# Mutating a nanobody against an IrrE N-terminal-like domain-containing protein

The target was an IrrE N-terminal-like domain-containing protein, possibly a single domain of it.

Target sequence: MSRRKNKGAKVIWRKLGKERAWGQATIGENLIEIDPRLGAKRQLEVLCHEQGHLTFPEKTEAEIDRLGKDLANLLWAQNYRRVLISPNSKPPRIS

Starting nanobody: QVQLVESGGGLVQAGDSLRLSCAASGRTSSIKIMAWFRQAPGKEREFVAAITWSSHVLYYADSVRGRFTISKDNAKNTVNLRMNSLKSEDTAIYYCAAIRRNTTNPDKYLSAVDYWGQGTQVTVSS

Numbering runs sequentially along each chain, without an antibody scheme. All structures and outcomes were computed rather than measured, with each effect judged by comparing predicted interfaces.

The starting nanobody laid CDR2 along a target strand. Binder H56 paired backbone to backbone with target A25, and binder L58 did so with target A25 and I27. Binder V57 lay against target I27 and H53. From the framework, Y60 touched target T26 and R65 formed a salt bridge with target E29, while CDR3 reached the loop at target P57.

Mutations always refer to the binder. Each variant was built on and compared with the current lead, initially the starting design.

## S55H+H56E+Y59W

In CDR2, S55 touched target E61 and Y59 touched target I27. H56 contacted target E19, A21 and Q24, hydrogen-bonding to Q24 and the E19 backbone. The variant underperformed in silico and had no reliable pose. Glutamate may have been repelled by target E19, though either bulkier ring could also have interfered.

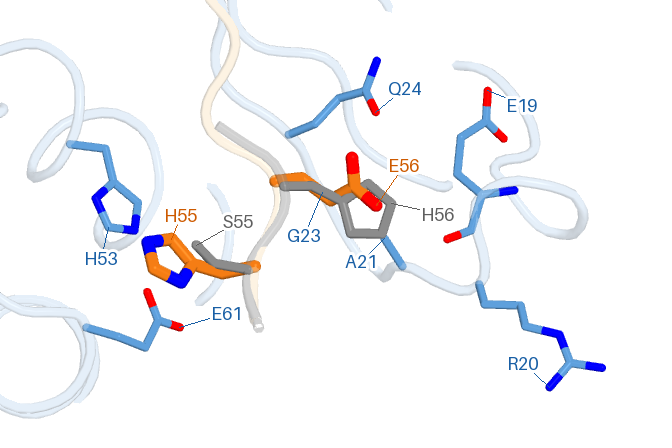
H56E and S55H near target E19, Q24 and E61, with old side chains gray, new ones orange and target residues blue. Each close-up shows one of several predicted models, with close polar atoms joined by dashes; the text goes by what most predictions agree on, which may be fewer bonds.

## K32A+S55A

K32 in CDR1 had no lasting target contact, while S55 met target E61. Shortening both brought a predicted loss. The nanobody could not be placed with confidence, leaving the cause unclear.

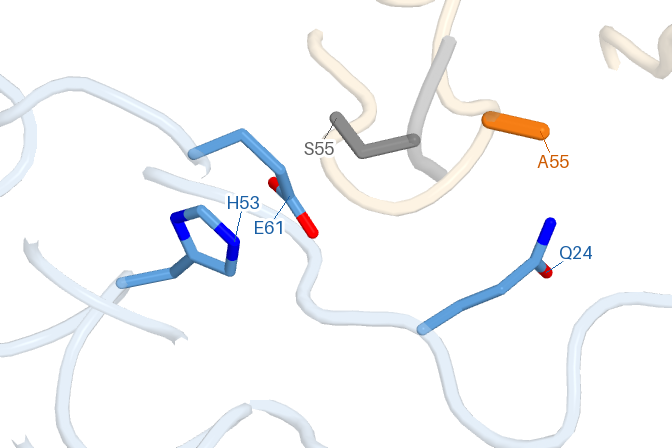
S55A with target Q24, H53 and E61.

## S55D+T104V

S55 lay against target E61, and T104 in CDR3 touched target P57 and hydrogen-bonded to its backbone. Predicted affinity decreased, and the pose became uncertain. Aspartate may have repelled E61, while valine lacks threonine's hydrogen-bonding hydroxyl.

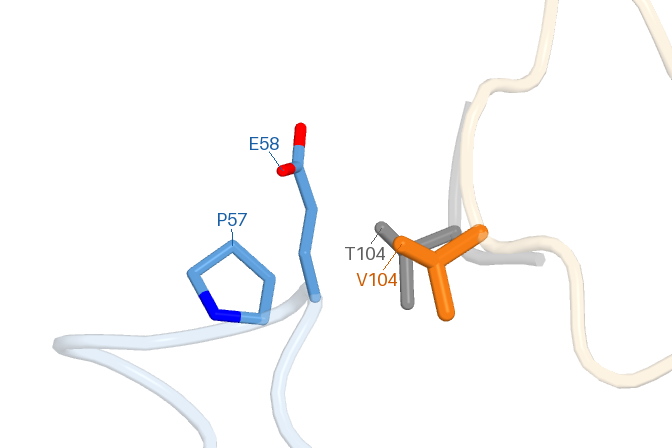
T104V near target P57 and E58, laid onto the earlier design's pose.

## S55D+Y59K

Here the CDR2 contacts with target E61 and I27 both received charged residues. The pair was predicted to be harmful, and no dependable pose emerged. Lysine may have suited hydrophobic I27 poorly, adding to any repulsion between the aspartate and E61.

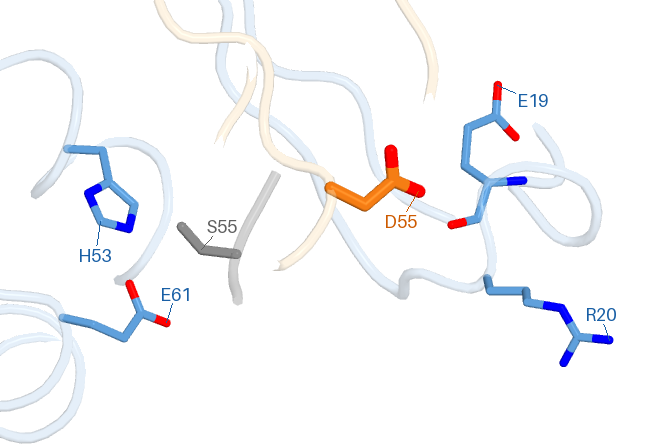
S55D near target H53 and E61, laid onto the earlier design's pose.

## S55N+L58Y+Y59F

Besides its backbone pairing, L58 rested on target Q24 and T26; S55 and Y59 touched target E61 and I27. This CDR2 variant underperformed in silico, with its placement unresolved. Tyrosine might have crowded the strand, but the three effects could not be separated.

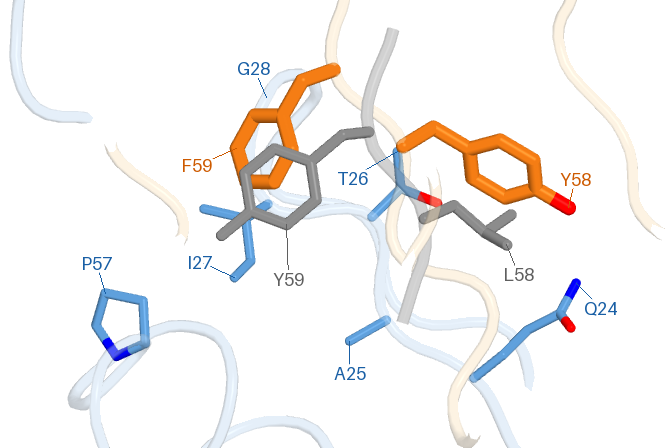
L58Y and Y59F along target Q24 to G28.

## T52R+S54D

Neither T52 nor S54, both in CDR2, touched the target consistently. Replacing them gave a predicted gain, and this variant became the current lead.

R52 hydrogen-bonded to the backbone of target P57 and K59, while D54 only grazed target E61. Binder T104 gained contact with target E58, and binder H56 lost its packing against target E19. Arginine's long reach and ability to donate hydrogen bonds to backbone carbonyls offered a plausible explanation, although it was not tested alone.

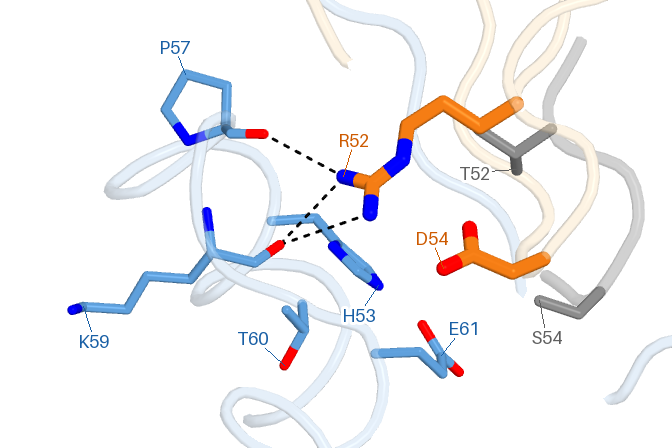
T52R and S54D with target P57, K59 and E61.

## I33L+S55A

I33 in CDR1 made no regular contact, and S55 now only brushed target H53 and E61. The variant outperformed the current lead in silico and replaced it.

L33 remained out of contact and A55 kept the same light touch, so the contacts did not explain the result. S55A had earlier been part of a predicted loss, suggesting that accompanying mutations mattered.

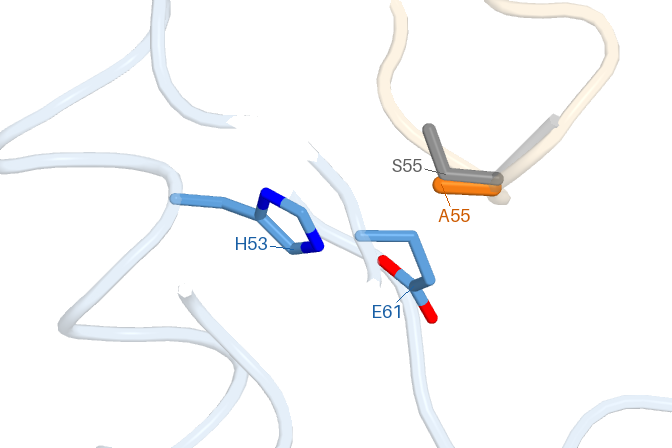
S55A beside target H53 and E61.

## K32A+R101P+N102L

K32 in CDR1 and R101 in CDR3 lacked persistent contacts, whereas N102 hydrogen-bonded to the backbone of target E58. Predicted affinity increased, and all three mutations were carried forward.

L102 traded that bond for packing against E58, while A32 and P101 stayed off the target. Leucine may have suited the nonpolar stretch of the glutamate, and proline may have stiffened CDR3, but neither effect was isolated.

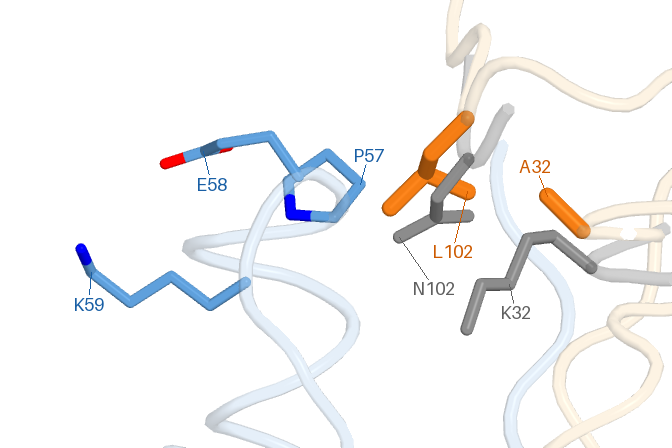
N102L and K32A with target P57, E58 and K59.

## T28I

T28 in CDR1 had no sustained contact with the target. Isoleucine was predicted to be harmless but offered no advantage, so the current lead stayed. It made no contact either, consistent with a position outside the interface.

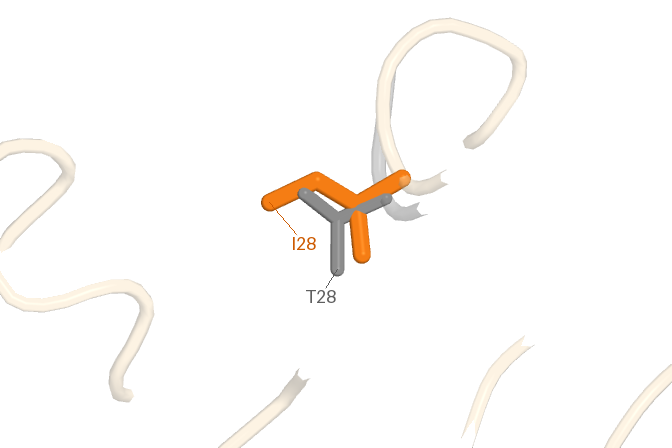
T28I, with no target residue close enough to draw.

## R52Y+L58I

In CDR2, R52 bonded to the backbone of target P57 and K59, while L58 paired with the strand and covered target Q24 and T26. A large predicted loss followed, with no trustworthy pose. Tyrosine could hardly reproduce arginine's bonds, and isoleucine's earlier branch point may have fitted the strand less well.

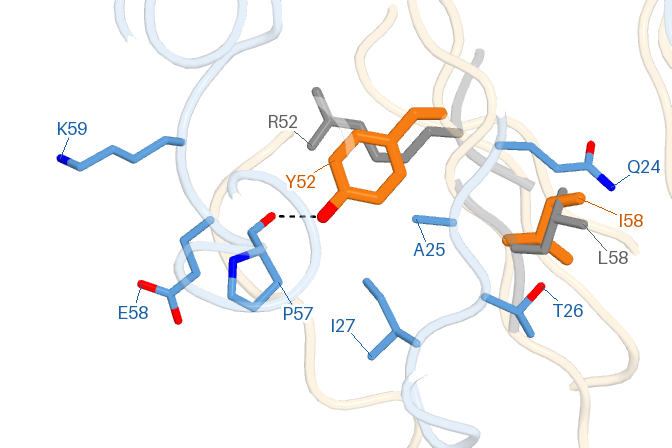
L58I and R52Y with target Q24 to I27 and P57 to K59.

## R52S+Y59G

R52 held the target's P57–K59 loop, and Y59 leaned on target I27. The variant underperformed badly in silico and lacked a settled pose. Serine was probably too short to reach the loop, and glycine left no side chain for I27.

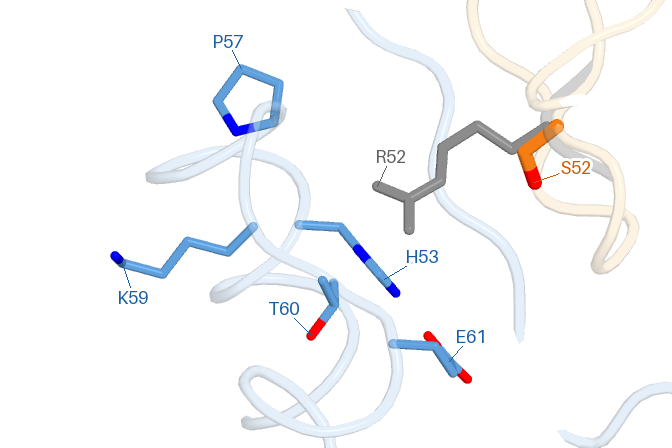
R52S near target P57 and K59, laid onto the earlier design's pose.

## R52M+L102Y

Both residues met the same target loop, R52 at the P57 and K59 backbone and L102 at E58. Predicted affinity decreased sharply, and the binding mode was uncertain. Methionine is long but cannot donate side-chain hydrogen bonds, suggesting that reach was insufficient, although the larger tyrosine could share responsibility.

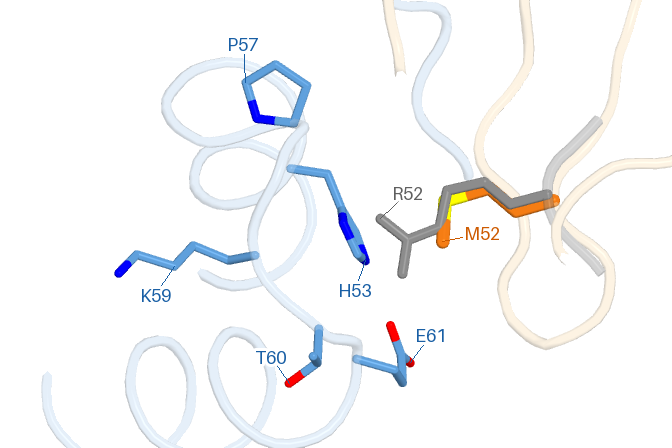
R52M with target P57, K59 and E61.

## Y109F

Y109 in CDR3 had no stable target contact. Removing its hydroxyl was predicted to be helpful, and the variant became the current lead. F109 made no contact either, so the interface offered no explanation; an effect on CDR3's own shape was one possibility.

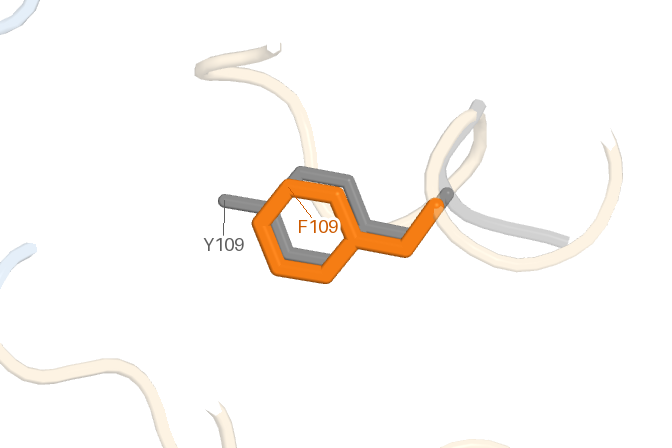
Y109F, with no target residue near enough to show.

## R52P+D54E

Within CDR2, R52 bonded to the target's P57 and K59 backbone, and D54 skimmed target E61. The pair was predicted to be very harmful and yielded no credible pose. Proline removed arginine's hydrogen-bond donors and may also have distorted CDR2.

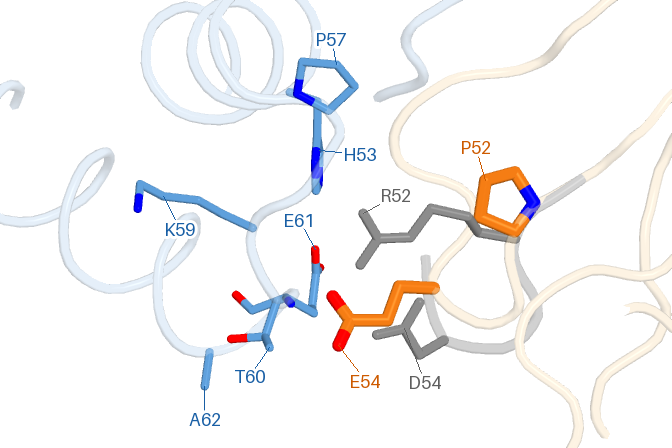
R52P and D54E near target P57, K59 and E61, laid onto the earlier design's pose.

## D54E+T104I

D54 lightly touched target E61, while T104 sat against target P57 and E58. The result was a predicted loss.

Both replacements kept those contacts. Binder framework K76 no longer lay near target R20, but parting like charges should, if anything, help. The contacts therefore left the loss unexplained.

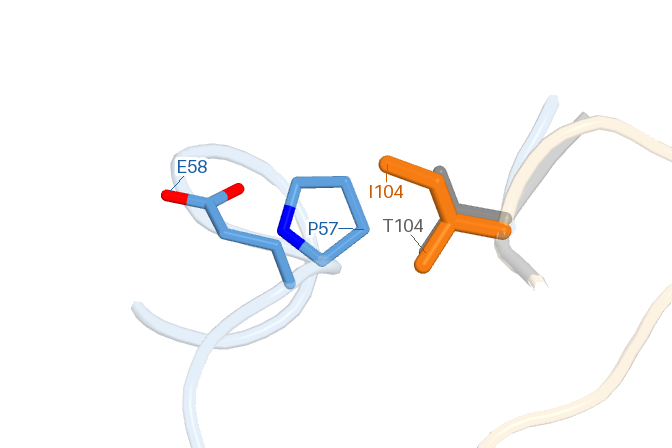
T104I against target P57 and E58.

## R52N+Y59D+T104M

R52 and T104 engaged the target's P57–K59 loop, and Y59 covered target I27. This combination underperformed by a wide margin in silico, without a well-defined pose. Asparagine can donate hydrogen bonds but probably lacked the reach, and aspartate was a poor chemical match for I27.

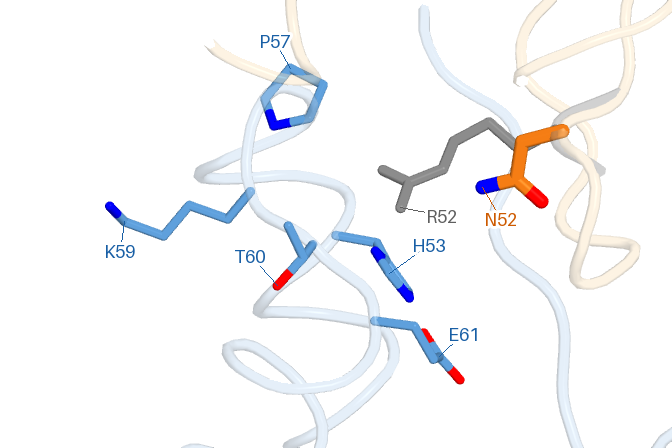
R52N near target P57 and K59, laid onto the earlier design's pose.

## D54K+L58T

In CDR2, D54 grazed target E61, and L58 lay across target Q24 and T26. Predicted affinity decreased steeply.

K54 still only grazed E61, forming no salt bridge. T58 retained the backbone pairing and the Q24 contact, but exchanged packing against T26 for a hydrogen bond. Leucine's nonpolar cover may have been worth more than that bond, though the charge reversal could also have contributed.

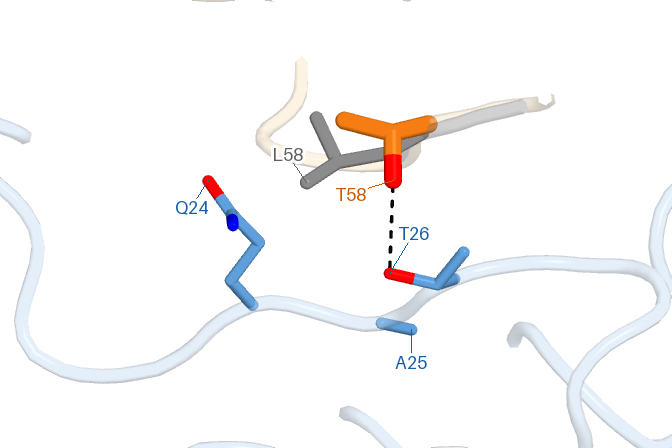
L58T with target Q24, A25 and T26.

## Y59I+T104E

Y59 in CDR2 touched target I27, and T104 in CDR3 touched target P57 and E58. Together the mutations were predicted to be harmful.

Both new residues kept those partners, but binder framework D73 lost its packing against target R20, and binder K76 was no longer near R20. Glutamate may have been unwelcome beside acidic E58, or isoleucine may have covered I27 less well than tyrosine.

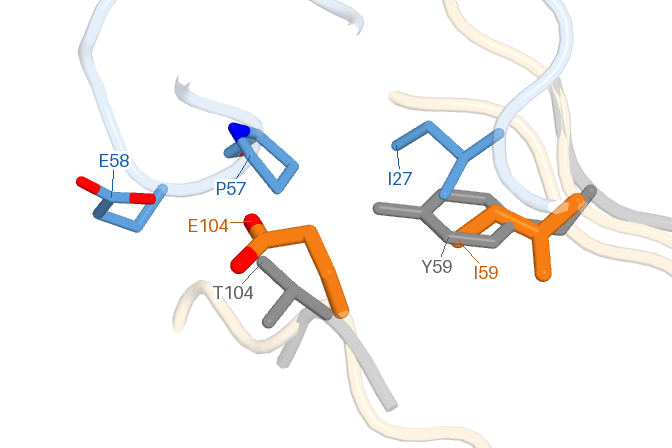
T104E and Y59I with target I27, P57 and E58.

## D54R+V57F+Y59M

Along CDR2, D54 brushed target E61, V57 nestled against target I27 and H53, and Y59 also met I27. The variant gave a large predicted loss and could not be positioned reliably. Phenylalanine may have overfilled valine's space, but the other mutations could not be excluded.

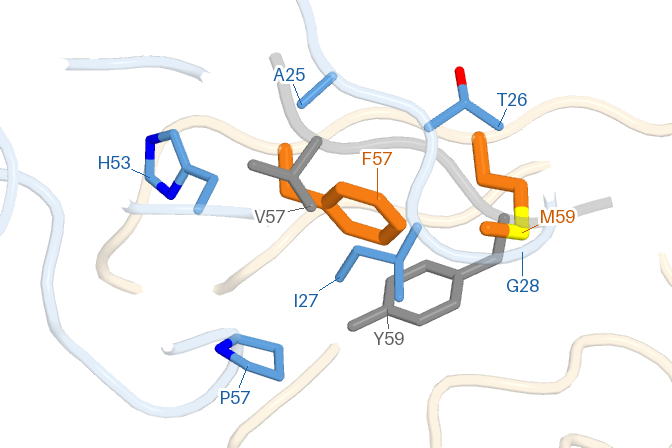
V57F and Y59M near target I27, H53 and P57.

## The final design and what the target wants

The best design carried K32A+I33L+T52R+S54D+S55A+R101P+N102L+Y109F. It far outperformed the start in silico and had a confidently predicted interface.

Final sequence: QVQLVESGGGLVQAGDSLRLSCAASGRTSSIALMAWFRQAPGKEREFVAAIRWDAHVLYYADSVRGRFTISKDNAKNTVNLRMNSLKSEDTAIYYCAAIRPLTTNPDKFLSAVDYWGQGTQVTVSS

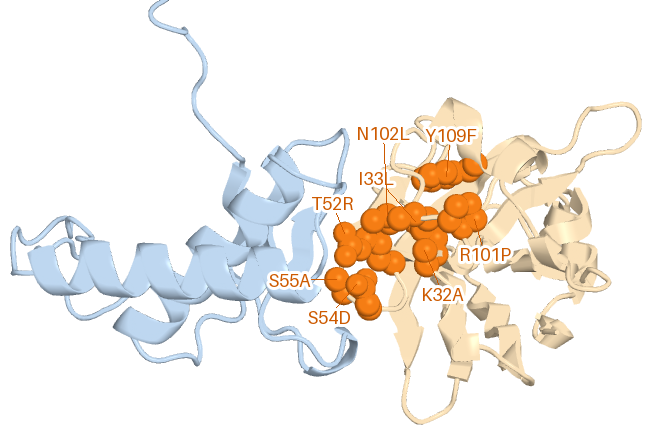
The whole final complex, with the target pale blue, the binder pale orange and side chains that differ from the start as orange spheres.

The predictions favored keeping CDR2 paired with the target strand. That meant histidine at binder 56 beside target E19, A21 and Q24, a compact valine at 57 against target I27 and H53, leucine at 58 over target Q24 and T26, and tyrosine at 59 on target I27. In the framework, Y60 touched target T26, while R65 and D73 formed salt bridges with target E29 and R20.

At the target's P57–K59 loop, the predictions favored a long hydrogen-bond donor, arginine, at binder 52, with leucine at 102 and threonine at 104 alongside. Near target E61, they favored aspartate at binder 54 and a small residue at 55. Outside the interface, phenylalanine at 109 was the only predicted gain traced to a single mutation.

The predictions argued most strongly against replacing R52, since every variant that did so suffered a large computed loss. They also disfavored altering binder 56 to 59, swapping T104, or placing positive charges at 54 to court target E61. Because all those changes came in combinations, each position's individual preference remained an inference.